# Nanobody variants against a Death-on-curing family protein

The target was a bacterial Death-on-curing family protein: MRVVRFLSVEDVMAIHADTLQIEGGCSGMRDLGLLESAVMMPMQQFSGRYLHPDLASMAAAYLFHLVQNHSFIDGNKRVAAASMLVFLVSNGVEIPPEPEELEDKTLAVAAGRVGKAELTTWLRHALGDLGC

Starting nanobody, numbered sequentially along its chain: QVQLQESGGGLVQPGGSLRLSCAASGFDMNYGLMNWVRQAPGEGREWVSSIISLVDKTYYADSVKGRFTIARDNVKNTLYLLMDSLKSDDTAVYYCARSLFYRLRSTDSAYSWGQGTQVTVSS

Predicted complex (target, then binder):
């Protein structure tokens, strides 16, 4: 796997602000520590190896943890979906998942119907195994 | 209040060049998805180009790839479309549009539109 470009907390906060300005909702952070935790998950390592071994699993980790950690007052689902897309695009994915399908998966994660493993499997198929 | 104002359109000969500008206010375009969309007379809107400034990624429709360049000026909060090797098929009203990140390459999800600037390519 080539060098991966990860998102920063500042990147995710900027995505959140843009989403709220367009779609409305209450600004503000519920828990900065939960945001930091969610943003750090895709790059977590154990014994020098990524816990999320490919772009699909890293992208799934962004979506899943940003939804589940509920770090913002509003816009948690939207920022999670957008952050996952921005991550994929910044790492060379030219054909991201279709917007409607992504929205459906994001809602399913929020409702507890789809876990991180199932989300990862879906992304691997949607991305066609980019050789990561 | 979000506002987008396009300028720089005009009449140009085939093979010519033109630079469109889109001045933005009410938001910082460095943190959004910005697009150029065009509409020829009697036709639907056609996506032309997008930029995601946060990750420095640019996208182009096949019909303009290699001829058009999307760019931005962070200080002026202004989006540009540099158009080279213009053809008669490029004749249209060009719009600057702001949309959500997960609506990349879509013409139906923009939230803010400018008034448009006319580009006419004729011999």
């Amino acid at each position: 796997m080539r060098v991966v470009r990860f998102l920063s907390v500042e990147d995710v906060m900027a995505i959140h602000a843009d989403t709220l300005q367009i779609e409305g909702g209450c600004s503000g952070m519920r828990d900065l520590g939960l945001l930091e935790s969610a943003v750090m998950m895709p790059m977590q390592q154990f014994s020098g190896r990524y816990l999320h071994p490919d772009l699909a699993s890293m992208a799934a980790a962004y979506l899943f943890h940003l939804v589940q950690n509920h770090s913002f007052i509003d816009g948690n689902k939207r920022v999670a979906a957008a952050s996952m897309l921005v991550f994929l695009v910044s790492n060379g994915v030219e054909i991201p998942p279709e917007p409607e399908e992504l929205e459906d998966k994001t809602l399913a994660v929020a409702a507890g119907r789809v876990g991180k493993a199932e989300l990862t499997t879906w992304l691997r198929h949607a991305l066609g195994d980019l050789g990561c | 209040q979000v506002q987008l104002q396009e300028s720089g359109g005009g009449l140009v000969q085939p093979g010519g060049s033109l630079r469109l500008s889109c001045a933005a206010s009410g938001f910082d375009m460095n943190y959004g998805l910005m697009n150029w969309v065009r509409q020829a007379p009697g036709e639907g809107r056609e996506w032309v180009s997008s930029i995601i400034s946060l990750v420095d990624k640019t996208y182009y429709a096949d019909s303009v790839k290699g001829r058009f360049t999307i760019a931005r000026d962070n200080v002026k909060n202004t989006l540009y479309l540099l158009m080279d090797s213009l053809k008669s098929d490029d004749t249209a009203v060009y719009y600057c549009a702001r949309s959500l990140f997960y609506r990349l390459r879509s013409t139906d999800s923009a939230y803010s539109w400018g008034q448009g600037t006319q580009v006419t390519v004729s011999s």

All structures and binding effects described here were predicted by computation, not measured.

## Step 1: I52 to D, K57 to L

Once I to D at position 52 and K to L at position 57 were introduced, the nanobody became a weaker predicted binder. In CDR2, I52 had grazed target V89, and K57 had rested against target V89 and S90. The variant could not be placed reliably. A carboxylate beside valine may have been unfavorable, but neither mutation was tested alone. The starting design remained the incumbent.

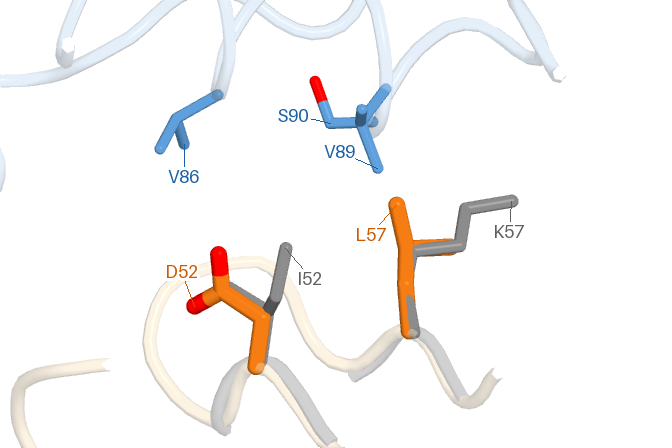
Binder I52 to D and K57 to L, overlaid on the earlier pose, with old side chains gray, new ones orange, and target V86, V89 and S90 blue. Throughout, dashed lines are the polar contacts of just the one model drawn; some don't hold up in repeat predictions, and the text doesn't count them.

## Step 2: L54 to I, F101 to L

Together, L to I at position 54 and F to L at position 101 increased predicted affinity, and both were kept. In CDR2, I54 still touched target D11 but no longer I15. In CDR3, L101 met target I15, A82 and V86 as phenylalanine had, suggesting that this hydrophobic patch needed no aromatic ring. Binder R103 gained a salt bridge to target E103, binder Y102 traded target L85 for R78, and binder K57 lost its packing.

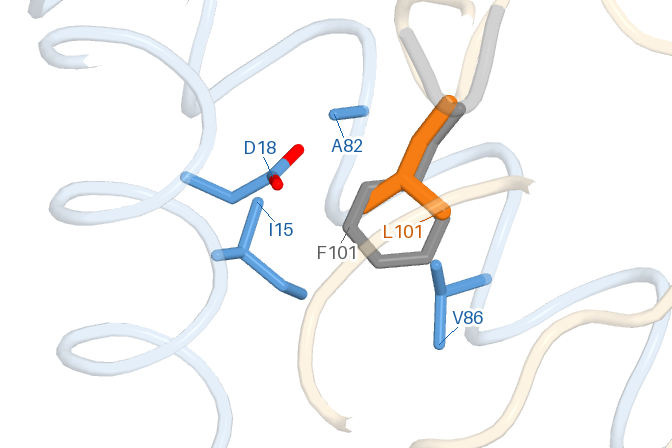
Binder F101 to L, with target I15, D18, A82 and V86.

## Step 3: G26 to H, Y102 to A

The variant with G to H at position 26 and Y to A at position 102 was predicted to bind less strongly than the incumbent. The backbone of G26 in CDR1 had hydrogen-bonded to target Q21, while Y102 in CDR3 had lain against target R78, A81, A82 and E103. No dependable pose emerged, though alanine could hardly have covered the same surface.

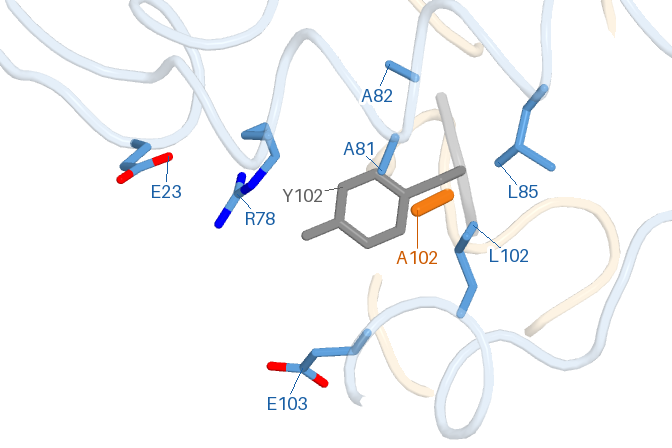
Binder Y102 to A, with target R78, A81, A82, L85 and E103.

## Step 4: G32 to K, R98 to F

With G to K at position 32 and R to F at position 98, the binder's modelled hold loosened. R98 in CDR3 had formed a salt bridge with target D18, hydrogen-bonded to Q21 and touched I22, while G32 in CDR1 had just reached the same aspartate. The new pose was uncertain. Phenylalanine could not supply the charge pair, and lysine may have crowded the site.

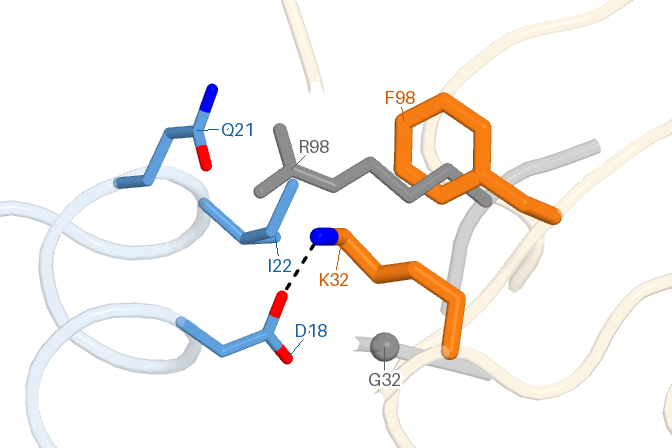
Binder G32 to K and R98 to F, with target D18, Q21 and I22.

## Step 5: Y31 to T

The sequence containing Y to T at position 31 was computed to bind far more tightly and became the incumbent. In CDR1, tyrosine had touched only target A14, whereas threonine met A14, I15 and D18. Binder I54 also picked up target I15, and binder Y102 regained target L85. The smaller side chain probably let the loop settle closer to the helix.

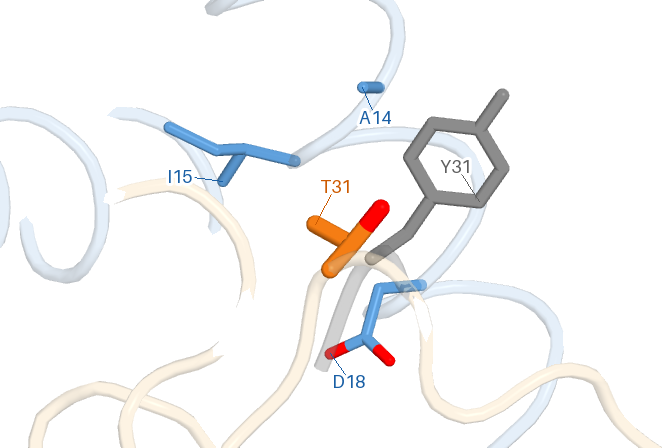
Binder Y31 to T, with target A14, I15 and D18.

## Step 6: F27 to Y, L101 to E

Introducing F to Y at position 27 and L to E at position 101 destabilized the predicted complex. Y27 in CDR1 stayed against target Q21, but binder E101 left target I15, A82 and V86 and only brushed L85 and P99. The pose shifted, and binder G26 and R98 lost their hydrogen bonds to target Q21. The hydrophobic patch likely disfavored a buried charge.

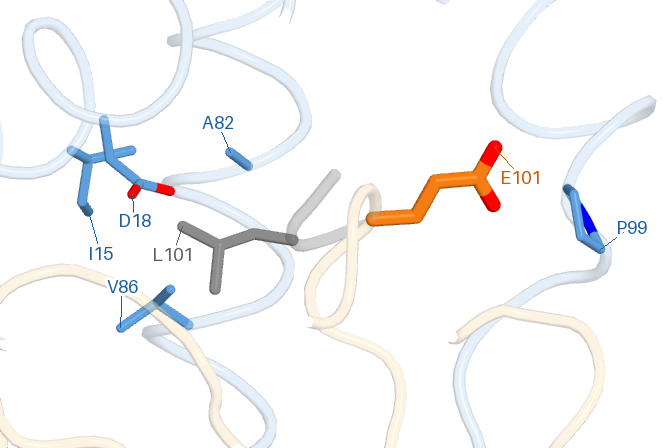
Binder L101 to E, with target I15, A82, V86 and P99.

## Step 7: L100 to Y, Y102 to F

After L to Y at position 100 and Y to F at position 102, both in CDR3, the nanobody became a much weaker predicted binder. Y100 retained target I22 and E23 and hydrogen-bonded to the latter, which binder Y111 released. Binder F102 lost the hydrogen bond to target E103 and the packing against target A81, A82, L85, L102 and E103, keeping only R78. The new hydrogen bond apparently fell well short of compensating.

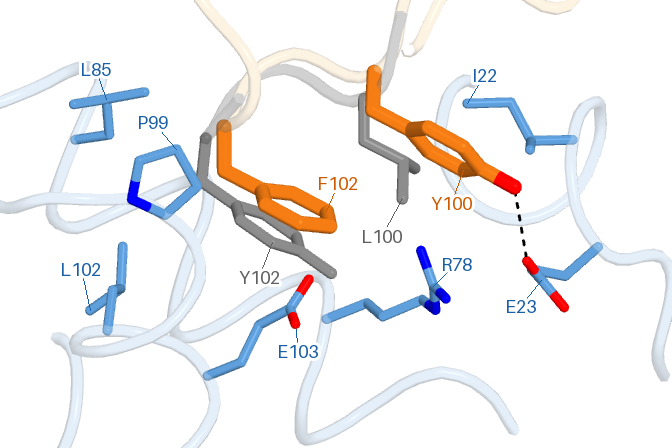
Binder L100 to Y and Y102 to F, with target I22, E23, R78, L85 and E103.

## Step 8: R98 to K, Y111 to R

The CDR3 mutations R to K at position 98 and Y to R at position 111 raised computed affinity and were carried forward. K98 preserved the salt bridge to target D18 and the contact with I22, but neither it nor binder G26 still hydrogen-bonded to target Q21. Binder Y111 had engaged target I22 and E23, whereas R111 found no lasting partner. These losses did not explain the gain, although extra positive charge may have suited the acidic surface nearby.

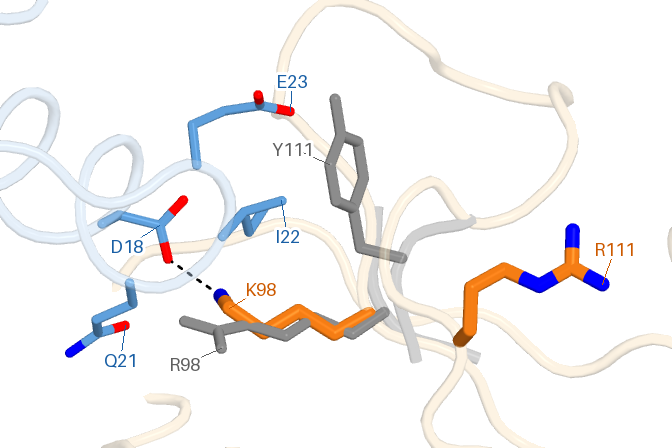
Binder R98 to K and Y111 to R, with target D18, Q21, I22 and E23.

## Step 9: K98 to F, R103 to N

The variant carrying K to F at position 98 and R to N at position 103 was expected to bind far less strongly than the incumbent. Binder K98 had paired with target D18, and binder R103 with target E103 while resting on P99. No reliable pose was found, but removing both CDR3 charges was a plausible cause.

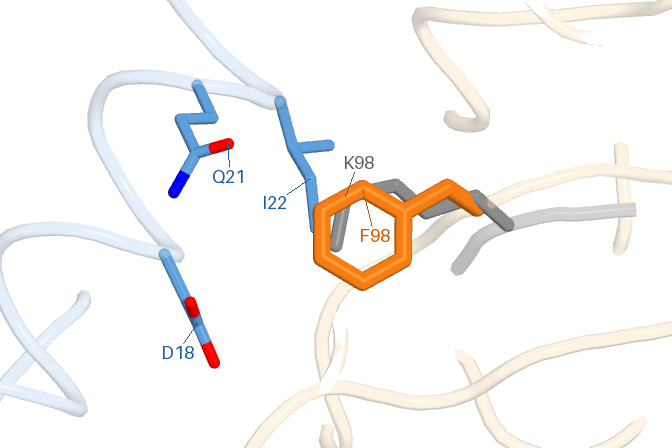
Binder K98 to F, with target D18, Q21 and I22.

## Step 10: L100 to M, S109 to R

With L to M at position 100 and S to R at position 109, the predicted hold was about unchanged, and the incumbent stayed. Binder M100 reached target T19 and R78 as well as I22 and E23. In CDR3, R109 formed a salt bridge to target E103, where serine had made no stable contact. The cost of ordering flexible side chains may have offset these additions.

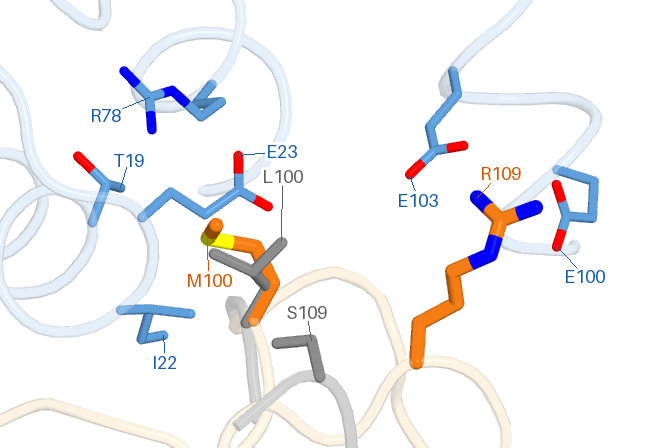
Binder L100 to M and S109 to R, with target T19, I22, E23, R78 and E103.

## Step 11: R111 to A

The sequence containing R to A at position 111 bound with much the same modelled tightness and was not adopted. Alanine touched target I22, whereas arginine had lacked a steady partner. This suggested that the charge at position 111 had contributed little in step 8.

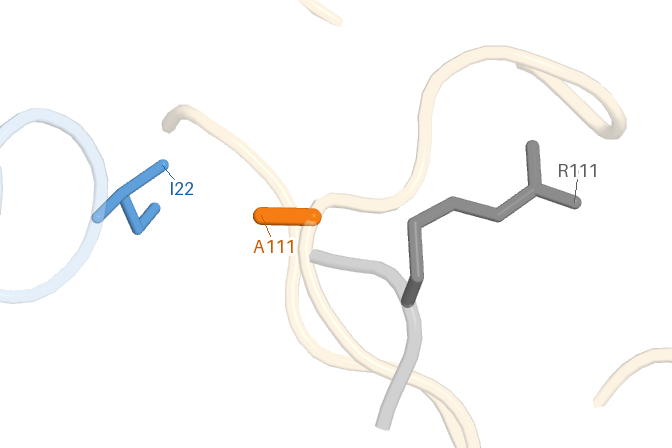
Binder R111 to A beside target I22, with the old binder overlaid on the new pose.

## Step 12: G32 to N, L100 to F

Combining G to N at position 32 with L to F at position 100 greatly destabilized the computed complex. Binder G32 had skimmed target D18, and binder L100 had sat against target I22 and E23. Both mutations added bulk, so crowding was possible, but the pose was too uncertain to show it.

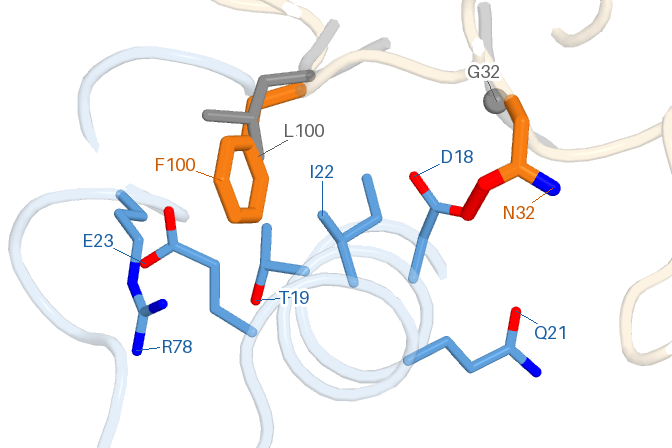
Binder G32 to N and L100 to F, with target D18, T19, I22 and E23.

## Step 13: G32 to S, S109 to N

Once G to S at position 32 and S to N at position 109 were made, the nanobody was predicted to be a far weaker binder. Its S32 hydrogen-bonded to target D18, but its T31 lost that residue. Binder N109, like serine, made no persistent contact, and binder K57 regained target V89. These small shifts hardly accounted for the large drop, though a side chain at position 32 may have disturbed the fit around target D18.

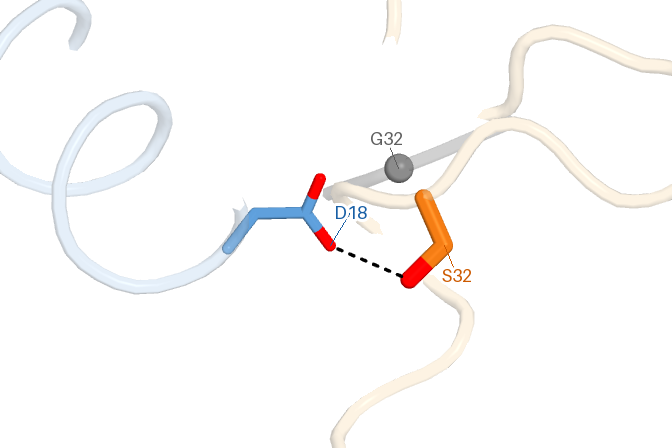
Binder G32 to S, with target D18.

## Step 14: K98 to H, R103 to V

Changing K to H at position 98 and R to V at position 103 sharply decreased predicted affinity. The variant had no trustworthy pose. Mostly neutral histidine and nonpolar valine were unlikely to replace the salt bridges to target D18 and E103, echoing step 9.

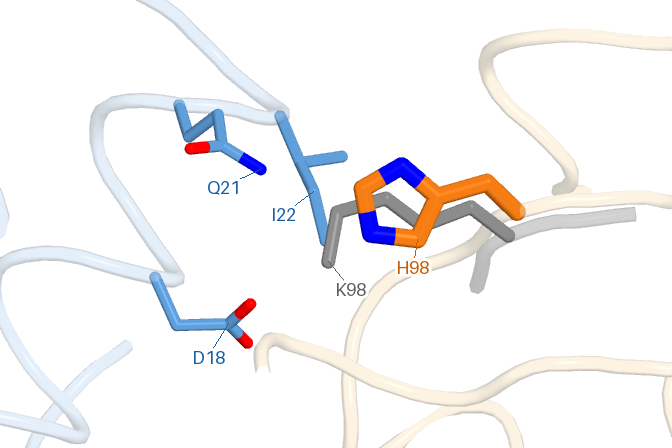
Binder K98 to H, with target D18, Q21 and I22.

## Step 15: F27 to Y, Y102 to F

The variant with F to Y at position 27 and Y to F at position 102 was modelled as binding less strongly than the incumbent. Binder Y27 kept target Q21 and added a hydrogen bond to D18. Binder F102 retained the ring's broad packing this time but lost the hydrogen bond to target E103. The missing hydroxyl was a likely cause, although Y27 had also appeared in the weaker variant of step 6.

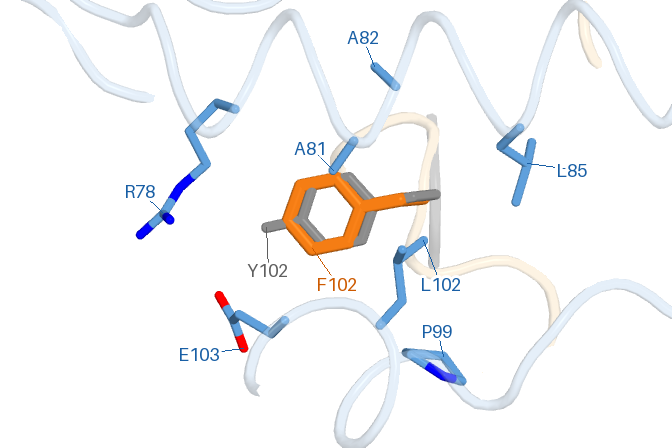
Binder Y102 to F, with target R78, A81, A82, L85, L102 and E103.

## The final design and what the predictions favored

The best design was the incumbent from step 8, carrying T31, I54, K98, L101 and R111. Its predicted binding was far better than the start's, with moderate confidence in the interface.

Final sequence: QVQLQESGGGLVQPGGSLRLSCAASGFDMNTGLMNWVRQAPGEGREWVSSIISIVDKTYYADSVKGRFTIARDNVKNTLYLLMDSLKSDDTAVYYCAKSLLYRLRSTDSARSWGQGTQVTVSS

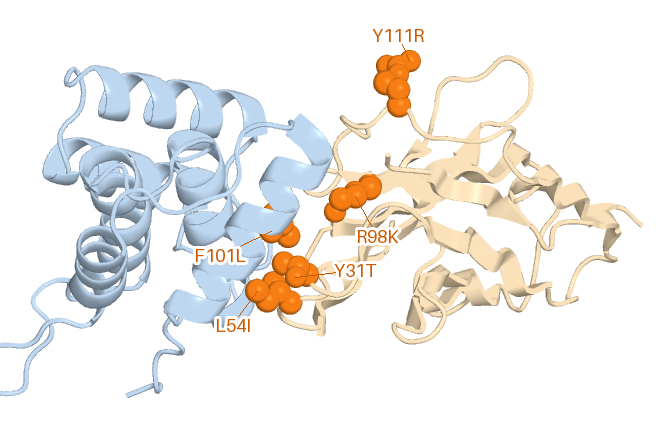
The final complex, with the target pale blue, the binder pale orange and side chains that differ from the start as orange spheres.

The predictions favored a CDR3 with a hydrophobic center flanked by positive charges. Binder L100 lay against target I22 and E23, and binder L101 covered target I15, A82 and V86. Tyrosine at binder position 102 offered both a ring for packing and a hydroxyl for target E103. On either side, binder K98 and R103 paired with target D18 and E103. Outside CDR3, the clearest preference was a compact threonine at position 31, while an aliphatic residue at 54 extended the hydrophobic contact. Position 111 accepted arginine or alanine about equally.

The predictions disfavored variants that replaced the binder's G32, removed its charges at 98 and 103, put an aromatic ring at 100 or an acid at 101, or gave up Y102. Each of these cautions came from paired mutations, so the share of any one position remained an inference.